Target, an Ltp family lipoprotein from the Terrabacteria group (possibly one domain of it): MKKGLKVFLTAAIVLSAVACSTTSDEETKTKETKEKIVETKEDTSVPKEYRNALHKAENYSKMMHMSKQRIYDQLTSEYGEKFTPEEAQYAIDNIKGDYLEAALKSAKNYQETMSMSKDAIYDQLTSEYGEKFTAEEAQYAIDNLDE

Starting design, a 94-residue minibinder: DEDEGKFIFHLKDGKPAFIWISASEEDEEDKYVRVYVKYDGKIFNITYAKNYDLKGVFKERLKDHFSEEDIEEIVKLVEENKGDPDDFAKLFDE

Predicted starting complex, target first:
Amino acid sequence: MKKGLKVFLTAAIVLSAVACSTTSDEETKTKETKEKIVETKEDTSVPKEYRNALHKAENYSKMMHMSKQRIYDQLTSEYGEKFTPEEAQYAIDNIKGDYLEAALKSAKNYQETMSMSKDAIYDQLTSEYGEKFTAEEAQYAIDNLDE
Amino acid sequence: DEDEGKFIFHLKDGKPAFIWISASEEDEEDKYVRVYVKYDGKIFNITYAKNYDLKGVFKERLKDHFSEEDIEEIVKLVEENKGDPDDFAKLFDE
Repeated sequence: MKKGLKVFLTAAIVLSAVACSTTSDEETKTKETKEKIVETKEDTSVPKEYRNALHKAENYSKMMHMSKQRIYDQLTSEYGEKFTPEEAQYAIDNIKGDYLEAALKSAKNYQETMSMSKDAIYDQLTSEYGEKFTAEEAQYAIDNLDE
Repeated sequence: DEDEGKFIFHLKDGKPAFIWISASEEDEEDKYVRVYVKYDGKIFNITYAKNYDLKGVFKERLKDHFSEEDIEEIVKLVEENKGDPDDFAKLFDE
């Protein structure tokens, strides 16, 4: 299973450890992406802290498949990113990604990694202890899971 | 299912907890870790990065469902099992 191979990357060493092989391709694009991100972040209409919060929110949605509410909580956590509520609210309202797509990817991970049924995945996606997606996002994800 | 990296740990109340650890796909300069904790029929997803206060992040996420003592043990297990899930499973033979 593709995602099963990723499960064994170490949590404690990930900051210094080898990421998946796709990292090398992404690092090449990261150089060009940094140029593009700099162009986007150079929008003088938005203060830097708000742009930084937005960048983090986009990463959480794209890479960690997190819901709007979970991203807000991550951005404002005093143990995490430590943005203000105002910066976090701006960020979650302005990501270029798609929370529906994040929900689908999260659902695929539960299905493939934990062999969960569609009904169990729906409950996990919407749960306050779980992923905190909206009912609409979770339903979209369930409707689009591979059979 | 052995490929899923599960760790079985019995908490203070005697109920088993299962822990999965994985890293994010990296396409930027930041790297994130995802930890799943399954306990009492619930799955908690905790996400953190290099500079996070790990104990604080886990406490913030888990405090309504776990005692502080259990959270500290979960954090210890996550820190100690940065590598092979099989080594972790040997500590908690069923």

The site is largely helical, with flanking loops. The binder's strands lie against target Y60, M64, M114 and Y129, while a loop and its first helix meet the target's S77 to E81 stretch. All structures and outcomes here come from computation, not measurement. Substitutions always refer to the binder.

## Candidate 1

Q: Binder E26 grazes target M63, and K50 has no lasting contact. What does E26Y/K50P do?

A: The rank is essentially unchanged, so the starting design remains the running best. The new tyrosine rests on target N59 and M63, but binder W20 loses target M114, possibly offsetting that gain.

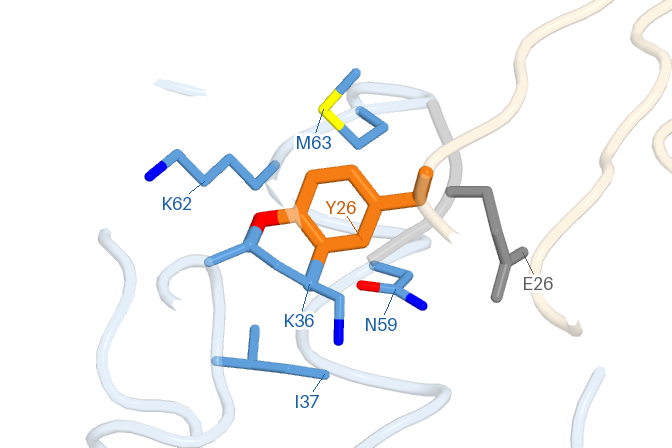
E26Y near target N59, K62 and M63, with the old binder overlaid on the new pose, the old side chain gray, the new one orange and target residues blue. In every panel, a dashed line is a polar contact in that particular model; the text follows the consensus of the predictions, so the two can differ.

## Candidate 2

Q: What about E26Q/P85L, which changes the same glutamate beside target M63 and a loop proline with no steady contact?

A: No real change in affinity is expected, and the pair is dropped. The glutamine only brushes target N59, K62 and M63, and the leucine finds no partner.

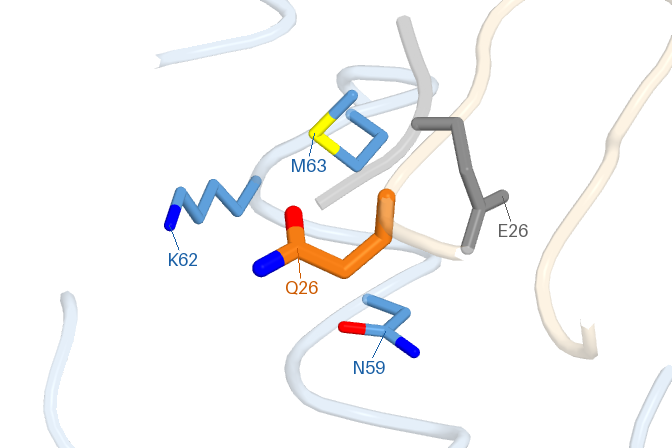
E26Q with target N59, K62 and M63, the old binder overlaid on the new pose.

## Candidate 3

Q: Binder Y48 skims target Q74, while Y52 hydrogen-bonds to target Y60 and E81 and lies against G80 and E81. How does Y48T/Y52I fare?

A: It ranks lower than the running best. The isoleucine keeps only target G80, and binder T47 loses its backbone hydrogen bond to target Q74. These losses may explain the drop, though either substitution could be responsible.

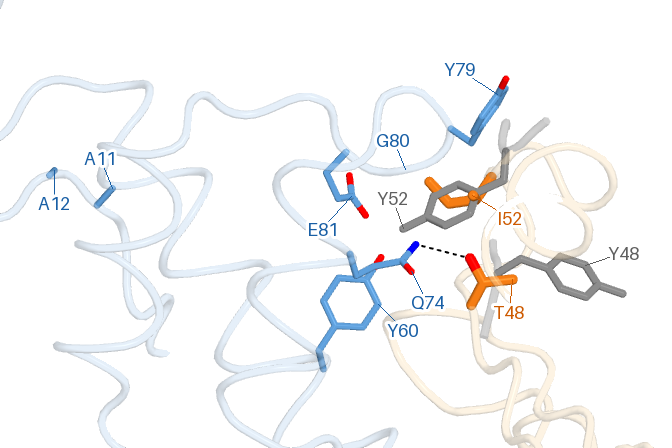
Y52I and Y48T with target Y60, Q74, Y79, G80 and E81.

## Candidate 4

Q: Binder F44 leans on target Y129, and K31 has no regular partner. What follows from K31R/F44L?

A: The pair is predicted to diminish binding and is set aside. The leucine still meets target Y129, and the arginine stays free. An aromatic ring may suit that tyrosine better, but the contacts leave the cause unsettled.

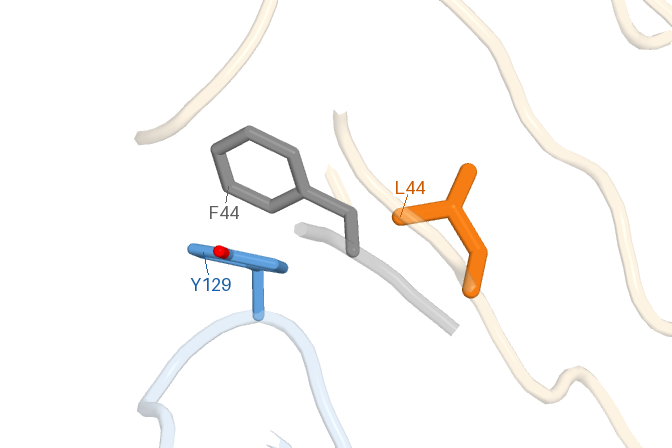
F44L beside target Y129.

## Candidate 5

Q: Binder Y52 touches target Y60, G80 and E81. What happens with Y52M alone?

A: This substitution is expected to enhance affinity, and it gives the new running best. Methionine gives up the tyrosine's hydrogen bonds yet stays against target G80 and E81, so those bonds appear dispensable. Its flexible, unbranched chain may fit this loop better than tyrosine or isoleucine. As the pose adjusts, binder Y32 gains a hydrogen bond to target N59, while binder D30 loses its salt bridge to target K56.

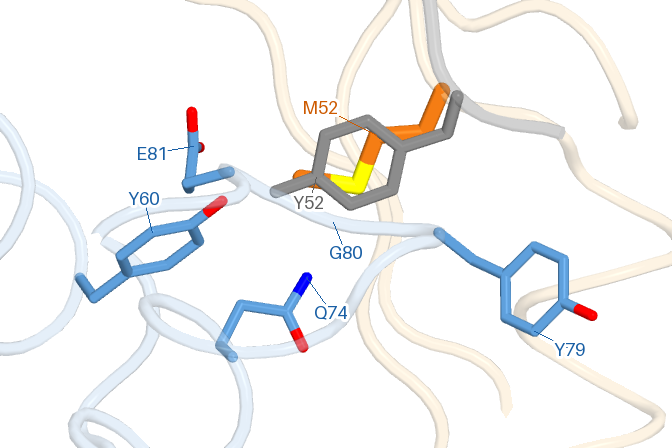
Y52M with target Y60, Q74, G80 and E81, the old binder overlaid on the new pose.

## Candidate 6

Q: Binder K6 makes no consistent contact, and G56 just reaches target Y79. How does K6H/G56Y compare?

A: It is expected to hurt, so Y52M alone continues. The new tyrosine settles on target Y79, but binder D53 loses its contact there. The added bulk may displace an existing interaction, although K6H could also contribute.

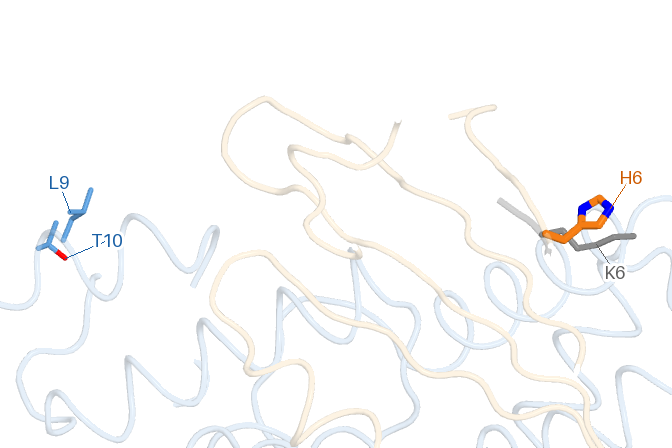
K6H near target L9 and T10.

## Candidate 7

Q: Binder N45 sits against target R70 and E131, hydrogen-bonding to R70 through its backbone and also to E131. What does N45S bring?

A: It ranks about level and is not kept. Serine bonds to both partners and adds a backbone hydrogen bond with target Y129, but binder Y32 loses target N59. The gains and losses seem to balance.

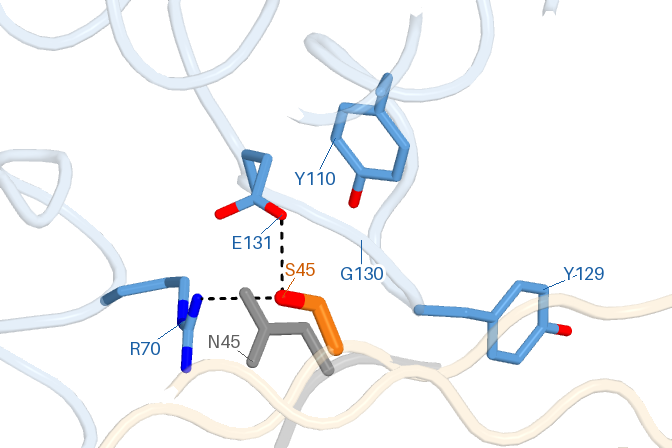
N45S among target R70, Y129, G130 and E131.

## Candidate 8

Q: Binder E4 brushes target F8, L9 and T113. Binder Y32 hydrogen-bonds to target N59 and covers N59, Y60, M63 and M64. What is the effect of E4F/Y32K?

A: The pair is predicted to diminish binding sharply and is discarded. The binder adopts a different pose, with the lysine holding only target M63 and the phenylalanine grazing L9 and T10. Losing a broad ring from this mostly nonpolar patch is a plausible cause, though two residues change together.

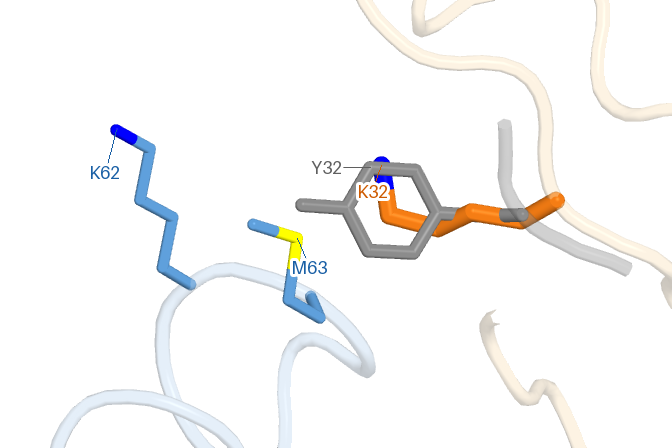
Y32K with target K62 and M63, the old binder overlaid on the new pose.

## Candidate 9

Q: Binder R34 rests on target M64, and E79 has no stable contact. Where does R34K/E79K land?

A: It roughly ties with the running best, which stands. K34 keeps target M64, probably because lysine, like arginine, offers a long hydrocarbon stem. Binder K79 gains no partner.

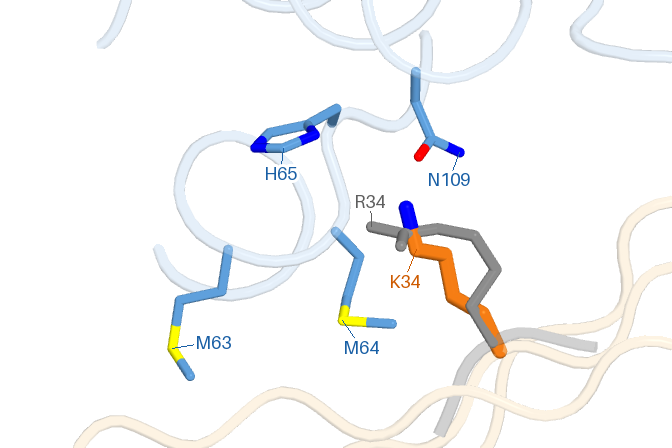
R34K with target M63, M64, H65 and N109.

## Candidate 10

Q: Binder E4 lightly touches target F8, L9 and T113, while K55 holds nothing steadily. What comes of E4F/K55Y?

A: Predicted binding hardly moves, and neither substitution is retained. Neither ring makes a lasting target contact. E4F being tolerated here points toward Y32K as the main problem in candidate 8.

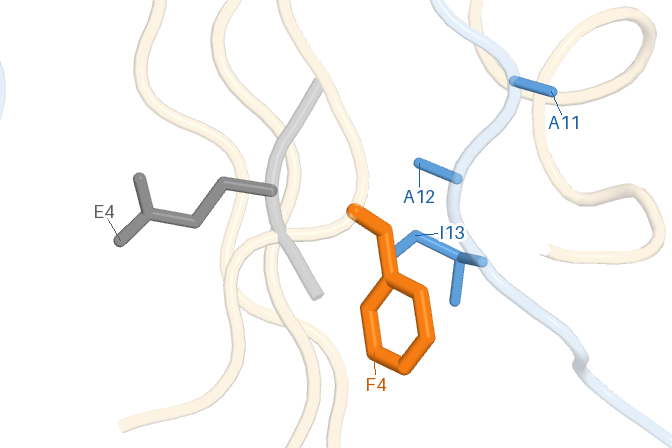
E4F near target A11, A12 and I13, the old binder overlaid on the new pose.

## Candidate 11

Q: Binder T47 nestles against target Y60, M64 and M66 and hydrogen-bonds to R70 and, through its backbone, Q74. Binder L77 has no steady contact. How does T47I/L77F do?

A: It is predicted to boost binding, and both substitutions join Y52M in the running best. Isoleucine loses the bond to target R70 but retains the rest, and its nonpolar side chain probably suits this pocket of tyrosine and methionines. F77 remains off the interface, though an indirect contribution cannot be excluded.

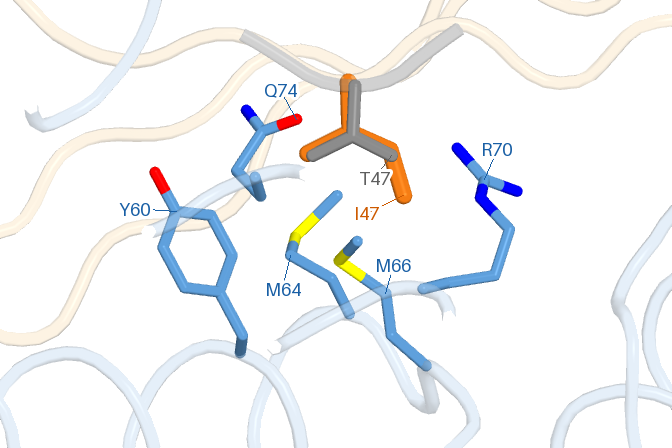
T47I among target Y60, M64, M66, R70 and Q74.

## Candidate 12

Q: Binder E4 now skims target T113, and F44 lies on target Y129. What does E4Y/F44Y change?

A: Affinity is expected to stay much the same, so the pair is left behind. Y4 hydrogen-bonds to target N109 and rests on T113, without evident benefit. Y44 preserves the contact with target Y129, consistent with either ring serving there.

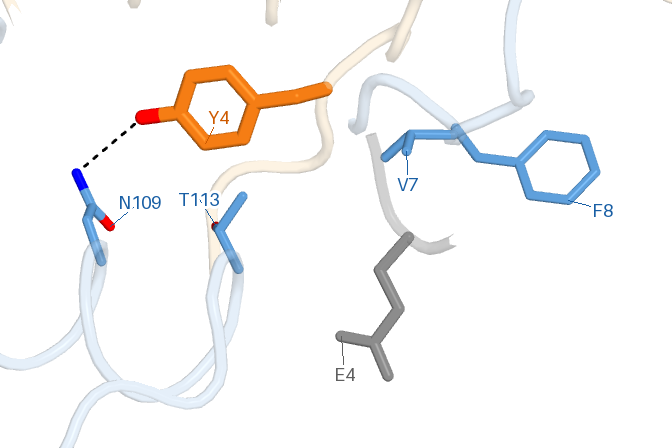
E4Y with target V7, F8, N109 and T113.

## Candidate 13

Q: Binder R34 lies along target M64 and now hydrogen-bonds to its backbone. What is the result of R34Y?

A: The candidate ranks lower, and arginine stays. Tyrosine touches target M64 without that bond, and binder Y32 loses its packing on target N59 and M63. Since lysine was tolerated, a rigid ring may simply crowd a place suited to a slender, flexible chain.

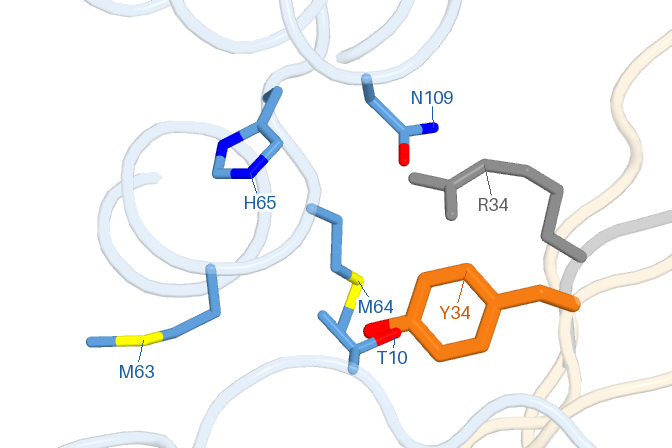
R34Y with target M63, M64, H65 and N109.

## Candidate 14

Q: Binder I47 contacts target Y60, M64 and M66, with a backbone hydrogen bond to Q74. How does I47Q turn out?

A: It is expected to reduce affinity, so isoleucine remains. Glutamine touches target M64 and bonds to its backbone, but loses Y60, M66 and Q74. A longer polar chain apparently fits this pocket less well than a compact, branched one.

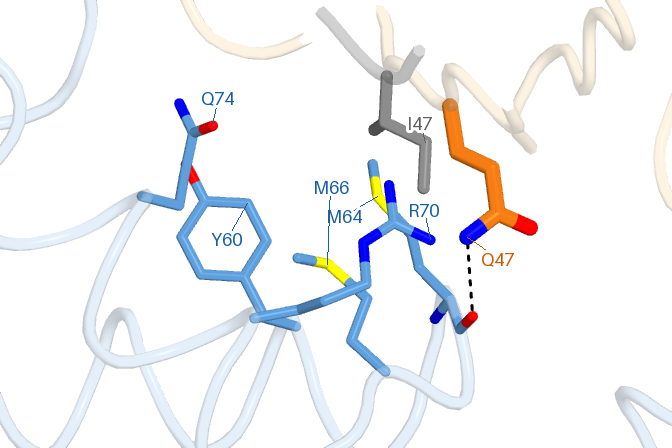
I47Q with target Y60, M64, M66, R70 and Q74.

## Candidate 15

Q: Binder E25 grazes target M63, while E26 now touches target T10 and M63 and forms a salt bridge with K62. What does E25A/E26N do?

A: The pair is expected to help and becomes the running best. A25 still brushes target M63, N26 keeps only M63, and binder H65 comes to rest on target Y129. Shorter, uncharged side chains may let the binder settle better, but the contacts offer no clear explanation, and neither substitution is tested alone.

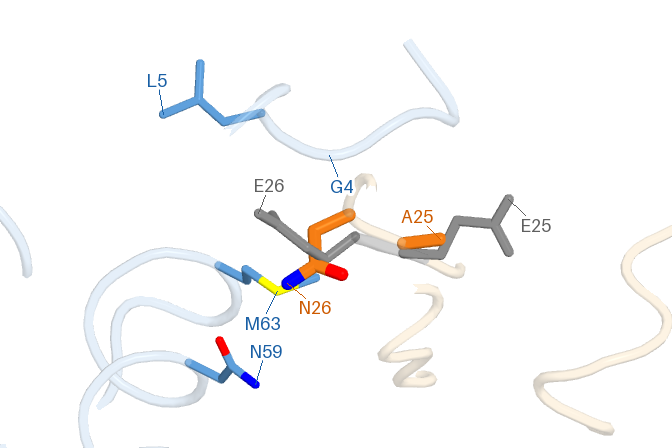
E26N and E25A near target N59 and M63, the old binder overlaid on the new pose.

## The resulting design

The best design overall carries E25A/E26N/T47I/Y52M/L77F and ranks far higher than the start, with a confidently predicted interface.

Final sequence: DEDEGKFIFHLKDGKPAFIWISASANDEEDKYVRVYVKYDGKIFNIIYAKNMDLKGVFKERLKDHFSEEDIEEIVKFVEENKGDPDDFAKLFDE

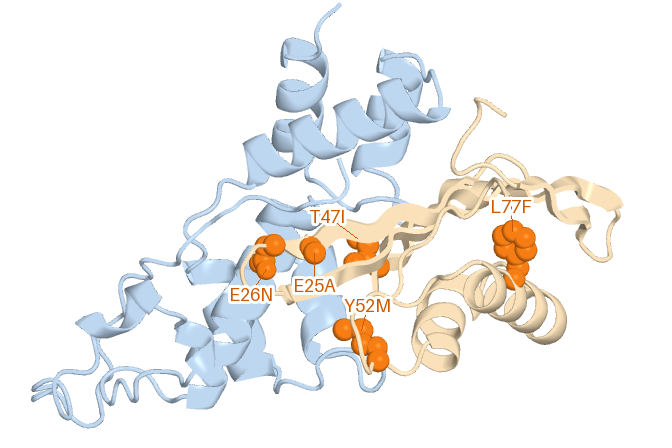
The final complex, with the target pale blue, the binder pale orange and side chains that differ from the start as orange spheres.

## What this target wants

The predictions favor nonpolar coverage of the target's Y60, M63, M64 and M66 patch, with an aromatic ring at binder position 32, a compact hydrophobic residue at 47, and flexible arginine or lysine at 34. They prefer methionine at binder 52, against target G80 and E81. Small polar residues at 45 suit target R70 and E131, either phenylalanine or tyrosine serves at 44, and alanine with asparagine is favored at 25 and 26. Binder W20, Y36 and I43 cover the area around target M114, and D53, V57 and E60 meet target Y79, though none of these is varied.

The predictions argue against tyrosine at binder 34 and glutamine at 47. On evidence from paired substitutions, they also disfavor lysine at 32 most strongly, along with leucine at 44, isoleucine at 52 and tyrosine at 56. Throughout, side-chain fit appears to matter more than added hydrogen bonds.